# Substitutions in a minibinder against a bacterial DUF4258 domain-containing protein

Target sequence: MPRRTLERIRAAIRKGSYDMTVHAVEEMAEDELDMTDVEISIQSGRIMKTEKGDPRGARQTIHGTGADRTTHVGTVGRFTGTGRYLIVTVYKVTDA

Starting minibinder, 92 residues: ETLERARRDYRALARLFPGGYGYPEELLEAAPVDPAEKAEALAEARRRRPIYRALSPEEREAYPVRLTPEERRRLARLQREFLRRVRRARAQ

Modelled complex:
Amino acid sequence: MPRRTLERIRAAIRKGSYDMTVHAVEEMAEDELDMTDVEISIQSGRIMKTEKGDPRGARQTIHGTGADRTTHVGTVGRFTGTGRYLIVTVYKVTDA
Amino acid sequence: ETLERARRDYRALARLFPGGYGYPEELLEAAPVDPAEKAEALAEARRRRPIYRALSPEEREAYPVRLTPEERRRLARLQREFLRRVRRARAQ
């Protein structure tokens, strides 16, 4: 079930059919992550949570690792009406 | 170069490209990147800044920053250079 959704998200990332919100870009910079870290975290990660309450679309929380393979990176995203994946939150996953 | 300065410059770059808003241009002038890439990033930031400055807090959480594949590759190069400088400063 989540495997099909995750594969769709990963395909969107590979094709460049994704965007980040202004907020997500600011969070990425604050945590000293770059776009490569974000992309790798989705390709290496798994869906931790799906939230269905937003009328704009289900939000997927994905945790993976960054480019260094040791930093844990989290993202929250959703598909938009155009079919593009929109990343709305980026953060370092701290241990707990 | 201090760790605080290197980190601030990275945050400034990330906000400038892809389409910074509200970022003081003097901080970008100090950015340790290739002058041609800096000029392009600055020009793009100036075009996009009024749009992004007009966003409400709610809109900022929903408004996409759209990049062409070329812009995405250019941003990735700049980010790696700035992060290299942060790592160098942190190691001192």
């Amino acid at each position: 079930m989540p495997r099909r959704t995750l594969e769709r998200i990963r395909a969107a990332i590979r094709k460049g059919s994704y965007d980040m919100t202004v907020h997500a870009v600011e969070e990425m910079a604050e945590d000293e992550l770059d776009m490569t870290d974000v992309e790798i975290s989705i390709q290496s990660g798994r869906i931790m949570k799906t939230e269905k309450g937003d009328p704009r679309g289900a939000r997927q929380t994905i945790h993976g690792t960054g480019a260094d393979r040791t930093t844990h990176v989290g993202t929250v995203g959703r598909f938009t009406g155009t079919g593009r994946y929109l990343i709305v939150t980026v953060y370092k996953v701290t241990d707990a | 170069e201090t760790l605080e300065r290197a980190r601030r410059d990275y945050r400034a770059l990330a906000r400038l490209f892809p389409g910074g808003y509200g970022y003081p241009e003097e901080l970008l002038e100090a950015a340790p990147v290739d002058p041609a890439e800096k000029a392009e990033a600055l020009a793009e930031a100036r075009r996009r800044r009024p749009i992004y400055r007009a966003l409400s807090p709610e809109e900022r959480e929903a408004y996409p920053v759209r990049l062409t594949p070329e812009e995405r590759r250019r941003l990735a190069r700049l980010q790696r250079e700035f992060l290299r400088r942060v790592r160098r400063a942190r190691a001192q």

The target was a bacterial DUF4258 domain-containing protein, or possibly one domain of it. Its site combined hydrophobic residues (Val22, Val25, Ala29, Met35) with acidic ones (Asp19, Glu26, Glu30, Glu32, Asp34). The starting binder engaged this surface mainly through helices 1, 4 and 5 and the loop joining the last two.

All structures and outcomes were computed rather than measured, with binding changes reflecting how a structure prediction model rated each variant's interface. Each trial modified the current lead, meaning the best design up to that point. Residues belong to the binder unless assigned to the target.

## Trial 1: Glu61→Arg + Leu75→Lys

This pair was strongly disfavored by the calculation. Glu61 in helix 4 had rested against target His23, and Leu75 in helix 5 against target Met35. The variant could not be placed reliably. A charged lysine beside methionine may have been costly, but neither substitution was tested alone.

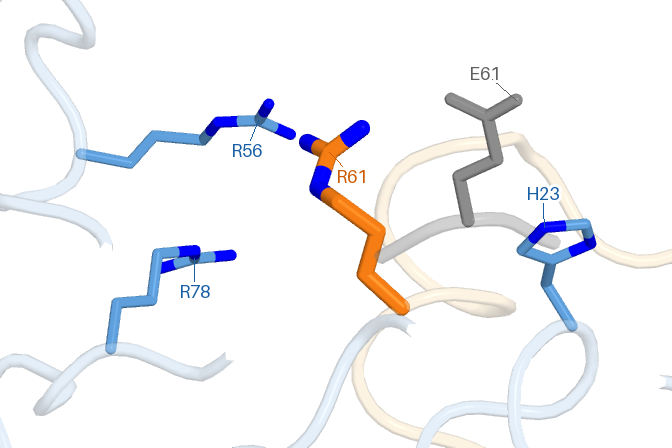
Glu61→Arg overlaid on the earlier pose, with the old side chain gray, the new one orange, and target His23, Arg56 and Arg78 blue. Here and below, any dashes link polar atoms that lie close in one sampled model; the text counts only contacts that most of the models share.

## Trial 2: Gly22→Ala + Ala76→Ile

Predicted affinity rose, and both substitutions were carried forward. Neither position had made a steady target contact. Ile76 in helix 5 now reached target Met35, a suitable hydrophobic partner. Ala22 still lacked a partner, although replacing glycine may have stiffened its loop.

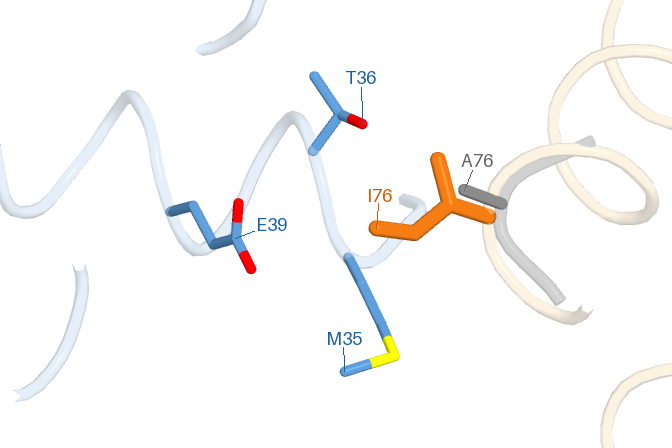
Ala76→Ile beside target Met35, Thr36 and Glu39.

## Trial 3: Arg90→Glu

The charge reversal was predicted to weaken binding and was discarded. Arg90 in helix 5 had formed a salt bridge with target Glu32, whereas Glu90 made no stable contact. Lost attraction to this acidic patch probably explained the decline.

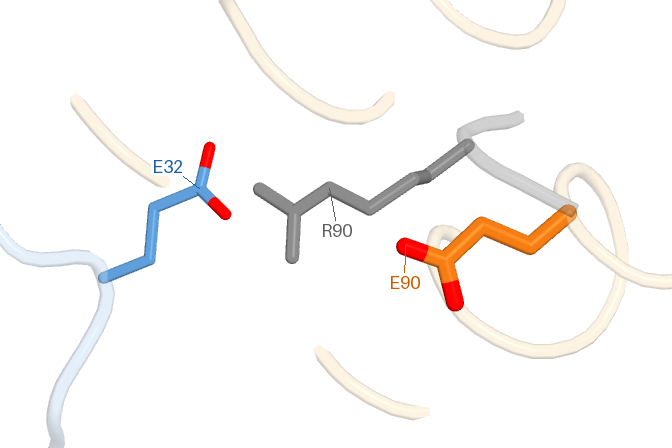
Arg90→Glu with target Glu32.

## Trial 4: Tyr10→His + Tyr63→Asp

Predicted affinity fell sharply. Tyr10 in helix 1 had lain against target Glu32 and hydrogen-bonded to the backbone of target Leu33. Loop residue Tyr63 had met target Val22 through packing and a backbone hydrogen bond. The variant gave no dependable arrangement, and losing either tyrosine could have been responsible.

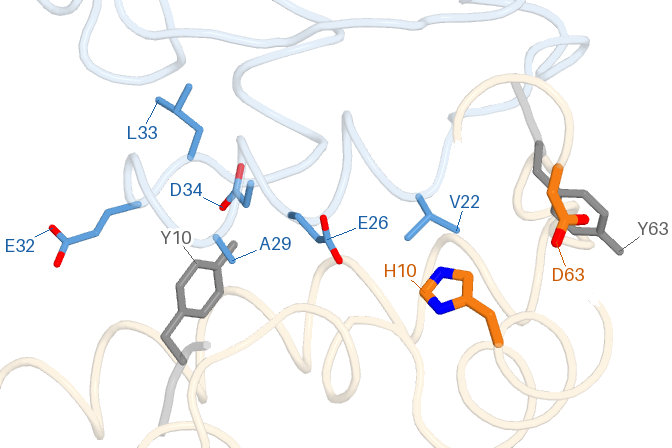
Tyr10→His + Tyr63→Asp near target Val22, Glu32 and Leu33.

## Trial 5: Arg11→Phe + Ala62→Gln

Predicted binding was essentially unchanged, so the current lead stayed. Phe11 in helix 1 lay against target Glu26 and Glu30 but lacked arginine's salt bridge to the latter. In helix 4, where Ala62 had made little contact, Gln62 reached target Arg56 and hydrogen-bonded to target Arg78. Arg7 and Arg15 gained salt bridges while Arg60 and Glu61 lost contacts, so the effects may have cancelled.

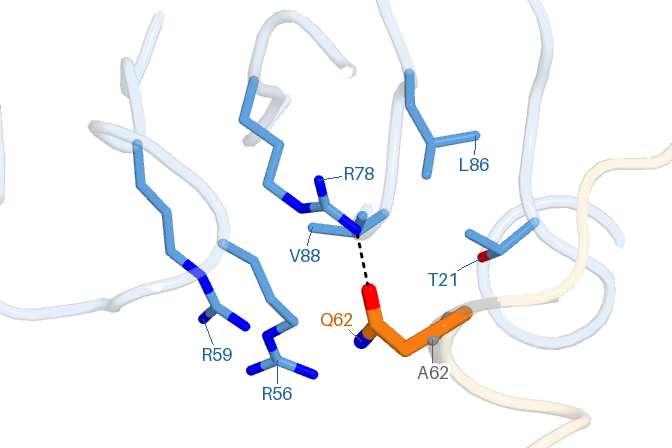
Ala62→Gln among target Thr21, Arg56, Arg78 and Leu86.

## Trial 6: Tyr10→Trp + Arg60→Gly

These substitutions were predicted to impair binding severely. Arg60 in helix 4 had made backbone hydrogen bonds with target Val22 and His23 and a salt bridge with target Glu26. The variant's position was uncertain. Glycine may have loosened the helix, while the bulkier tryptophan lacked the hydroxyl that Tyr10 could offer the backbone of target Leu33.

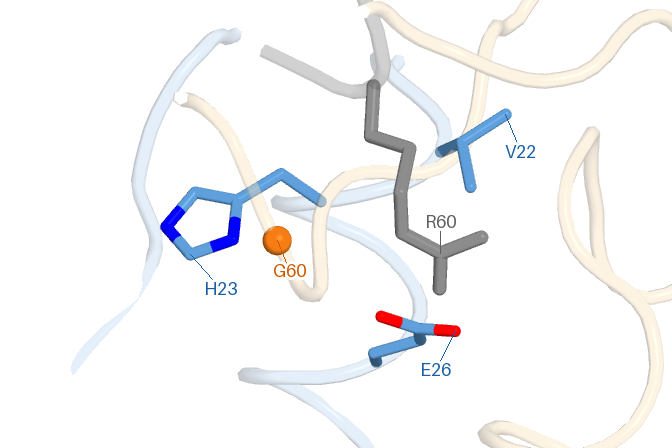
Arg60→Gly overlaid on the earlier pose, with target Val22, His23 and Glu26.

## Trial 7: Arg15→Met

The calculation favored this substitution, which entered the current lead. Arg15 in helix 1 had only grazed target Glu30, and Met15 had no steady partner, suggesting an indirect benefit. Elsewhere, Arg7 gained a salt bridge and a hydrogen bond with target Glu30, and Ala22 met target Val22, while Tyr52 and Arg60 lost contacts.

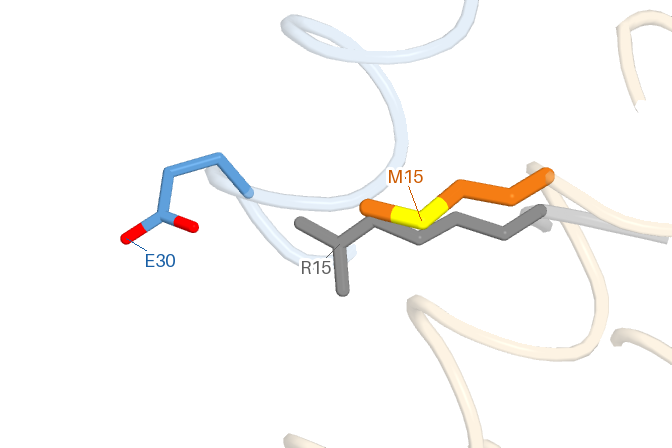
Arg15→Met with target Glu30.

## Trial 8: Ala14→Leu

Leucine was predicted to weaken binding greatly and was not kept. Ala14 in helix 1 had lightly touched target Val25 and Ala29. Leu14 packed against target Val25, but Arg7 lost its salt bridge and hydrogen bond with target Glu30. The larger side chain may have shifted how the helix sat.

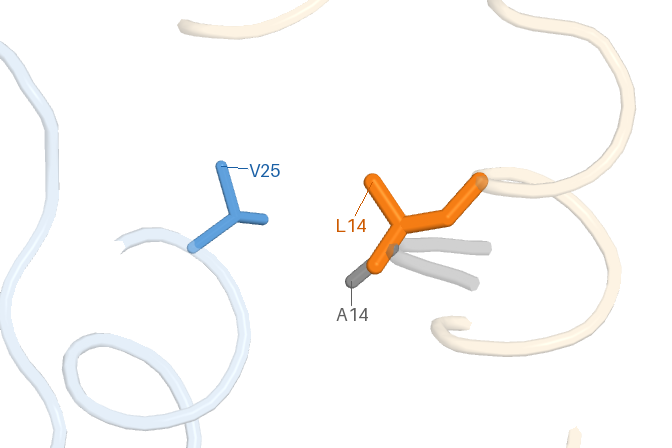
Ala14→Leu beside target Val25, with the old binder overlaid on the new pose.

## Trial 9: Arg87→Tyr

Predicted affinity fell. Both side chains at this helix 5 position only brushed target Glu32, but Arg7 lost its bonds to target Glu30, and Val86 its contact with target Glu32. Removing a positive charge near these acids may have contributed.

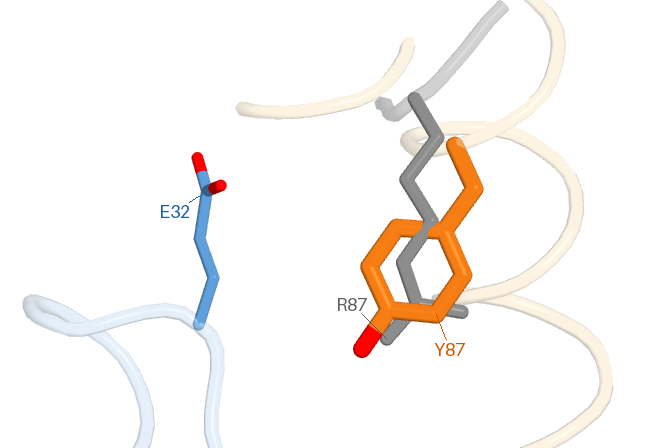
Arg87→Tyr with target Glu32.

## Trial 10: Arg11→Ile + Arg66→Ile

The calculation strongly disfavored this pair. Arg11 had formed a salt bridge with target Glu30, and loop residue Arg66 another with target Asp19. Ile11 made no steady contact, Ile66 scarcely reached target Asp19, and Val86 parted from target Glu32. The lost bridges probably outweighed any relief of repulsion between Arg66 and target Arg84.

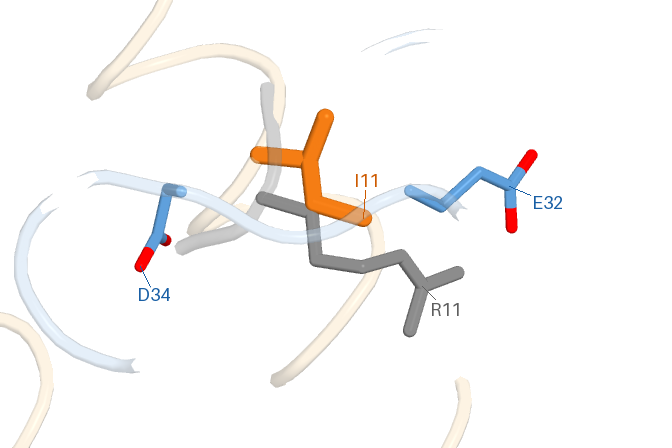
Arg11→Ile with target Glu32 and Asp34, the old binder overlaid on the new pose.

## Trial 11: Tyr63→Phe + Pro64→Lys

A large fall in predicted affinity followed. Tyr63 by then only skimmed target Met20, Thr21 and Val22, while Pro64 rested on target Asp19. No reliable complex emerged for the variant. Proline may have held the loop in shape, although its role was not isolated.

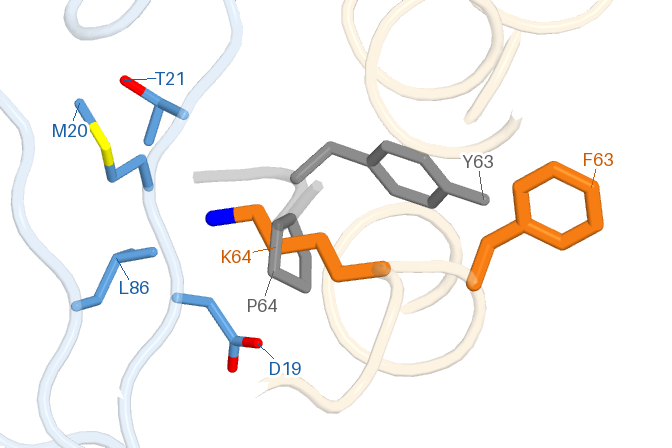
Tyr63→Phe + Pro64→Lys overlaid on the earlier pose, near target Asp19, Met20, Thr21 and Leu86.

## Trial 12: Pro18→Ala + Ala62→Asp

Together these were predicted to strengthen binding greatly, and both were retained. Unlike the alanine it replaced, Asp62 formed salt bridges with target Arg56 and Arg78 and packed against target Leu86. Loop position 18 kept its contact with target Val25, and Tyr52 regained target Val22. Matching an acid to this basic patch was a plausible cause, but removing the proline may also have helped.

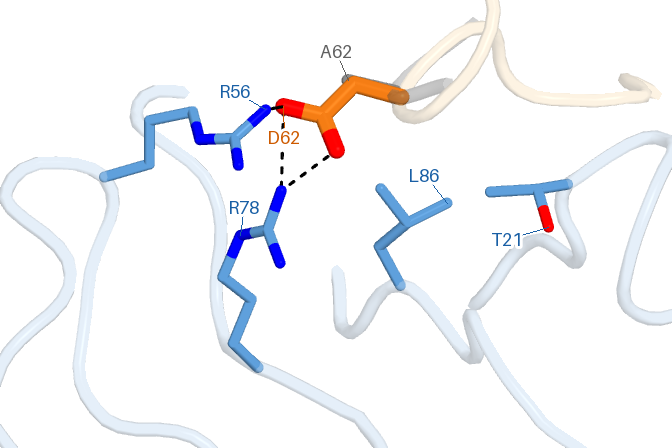
Ala62→Asp among target Thr21, Arg56, Arg78 and Leu86.

## Trial 13: Arg72→Asn + Gln79→Asp

Predicted affinity dropped steeply. In helix 5, Arg72 had hydrogen-bonded to target Tyr18 and lain against it and target Met35. Gln79 had touched target Asp34 and hydrogen-bonded to the backbone of target Met35. The variant's placement was unresolved. Asparagine may have been too short, and Asp79 may have repelled target Asp34.

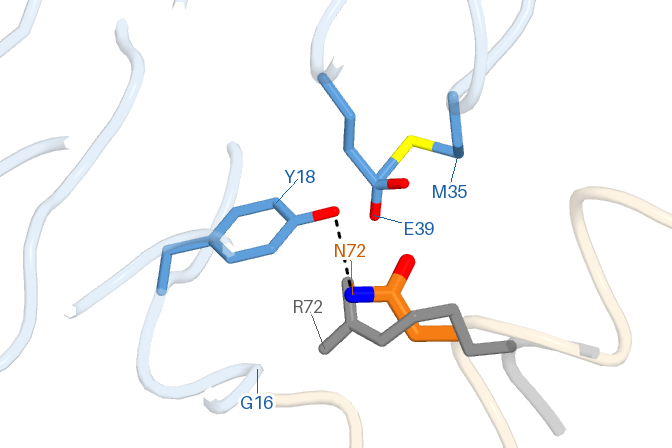
Arg72→Asn with target Gly16, Tyr18, Met35 and Glu39.

## Trial 14: Tyr23→Pro

Proline was strongly disfavored by the calculation. In the current lead, loop residue Tyr23 packed against target Val22 and Glu26 and hydrogen-bonded to the latter, as Tyr21 had at the start. Pro23 kept none of these contacts, and Ala22 lost target Val22. A new contact between Met15 and target Glu26 apparently could not replace the ring and hydroxyl.

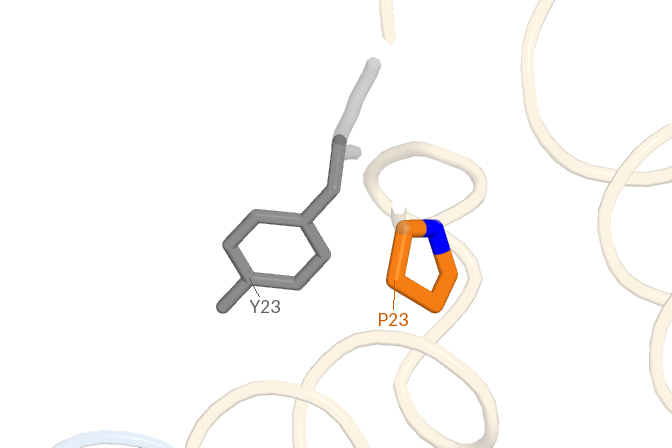
Tyr23→Pro, with the old binder overlaid on the new pose.

## Trial 15: Arg72→Ala

This truncation was predicted to impair binding severely, and the binder could not be positioned with confidence. The single substitution showed that Arg72 mattered in its own right, probably because its long side chain could both pack against target Met35 and hydrogen-bond to target Tyr18.

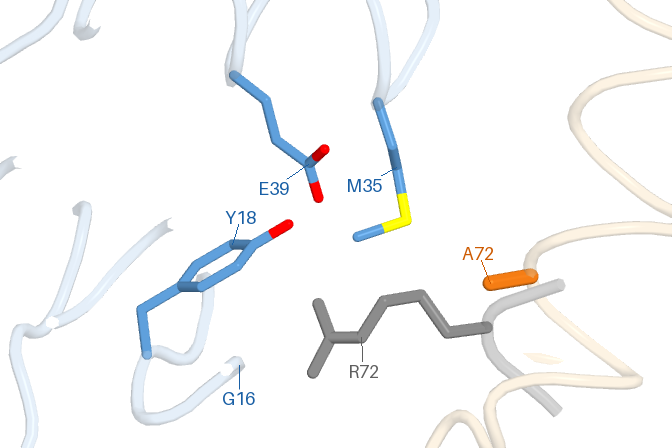
Arg72→Ala overlaid on the earlier pose, with target Gly16, Tyr18, Met35 and Glu39.

## Trial 16: Ala14→Leu

This time leucine was predicted to improve binding, and it joined the current lead. Where alanine had made only glancing contact, Leu14 packed against target Val25, Met28 and Ala29, although Arg11 lost target Ala29 and Tyr52 lost target Val22. The background differed from trial 8 only by Pro18→Ala + Ala62→Asp, which may have made room for leucine or steadied the binder over this hydrophobic patch.

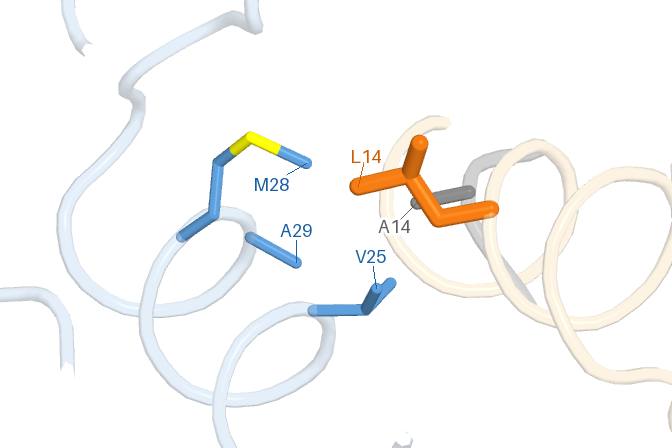
Ala14→Leu beside target Val25, Met28 and Ala29.

## Trial 17: Arg72→Phe + Gln79→Trp

The aromatic pair was predicted to weaken binding markedly. Arg72 and Gln79 had hydrogen-bonded to the backbones of target Tyr18 and Met35, respectively. The variant yielded no trustworthy pose, but rigid rings probably could not reproduce these polar contacts.

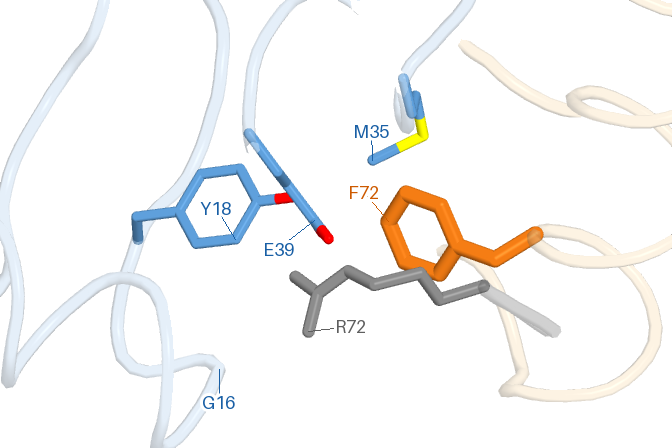
Arg72→Phe overlaid on the earlier pose, with target Gly16, Tyr18, Met35 and Glu39.

## Trial 18: Gln79→Arg + Leu83→Phe

Predicted affinity fell far below that of the current lead. Gln79 had engaged target Asp34 and Met35, and Leu83, a helical turn away, had rested on target Glu32 and Asp34. The new contacts could not be established. Arginine's charge suited the region, so crowding or loss of glutamine's hydrogen bond seemed a likelier cause.

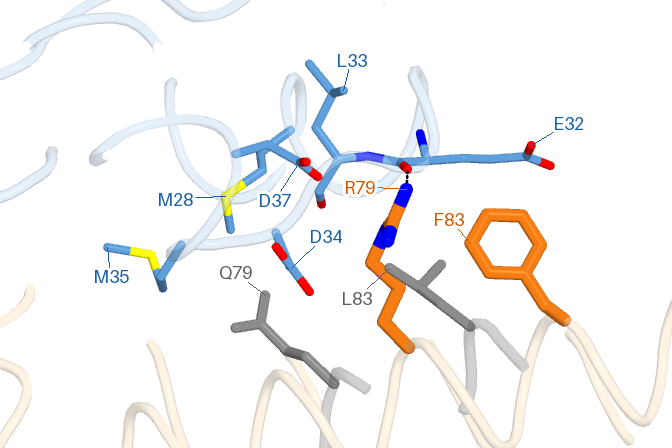
Gln79→Arg + Leu83→Phe near target Glu32, Asp34 and Met35.

## Trial 19: Tyr63→Trp

Predicted affinity stayed about level, and the substitution was not adopted. Both residues made only marginal contact with target Met20, Thr21 and Val22, which probably explained the tolerance of a larger ring.

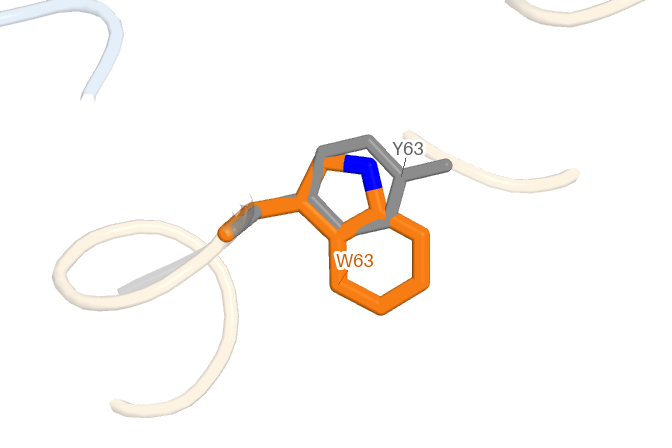
Tyr63→Trp, with no target residue close enough to be drawn.

## The final design

The best design came from trial 16 and carried Ala14→Leu + Arg15→Met + Pro18→Ala + Gly22→Ala + Ala62→Asp + Ala76→Ile. The calculation favored it strongly over the starting binder and modelled its interface with confidence.

Final sequence: ETLERARRDYRALLMLFAGGYAYPEELLEAAPVDPAEKAEALAEARRRRPIYRALSPEEREDYPVRLTPEERRRLIRLQREFLRRVRRARAQ

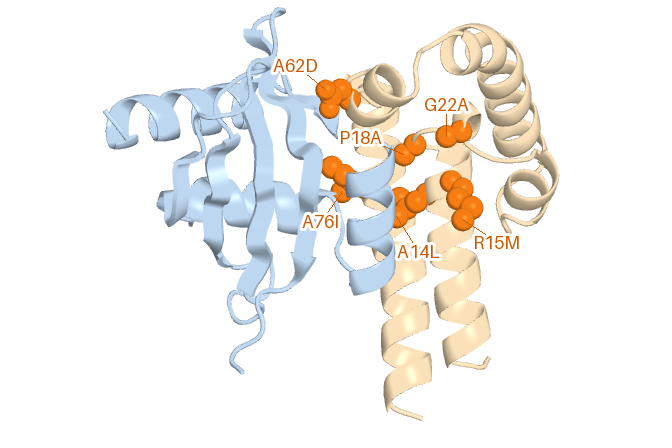
The final complex, with the target pale blue, the binder pale orange, and side chains differing from the start as orange spheres.

## What this target wants from a binder

The predictions favored charges matched to each part of the site. Arginines at binder positions 7, 11, 66 and 90 paired with target Glu30, Glu32 and Asp19, while aspartate at 62 faced target Arg56 and Arg78. Hydrophobic contacts came from Ile76 on target Met35, Ala22 and Val65 on target Val22, and Leu14 on target Val25, Met28 and Ala29. Leu14 was favored only after positions 18 and 62 had changed, so a rejected substitution can merit another trial in a new background.

The favored design also retained side-chain hydrogen bonds from Tyr10, Arg72 and Gln79 to the target backbone and from Tyr23 to target Glu26, along with a backbone pairing between Val65 and target Met20. Single substitutions supported keeping Tyr23, Arg72, Arg87 and Arg90, whereas the evidence for Tyr10, Pro64, Gln79 and Leu83 came only from paired changes. The predictions argued against placing an acid beside target Glu32, removing both Arg11 and Arg66, putting proline at position 23, or exchanging the long polar side chains at 72 and 79 for short or aromatic ones.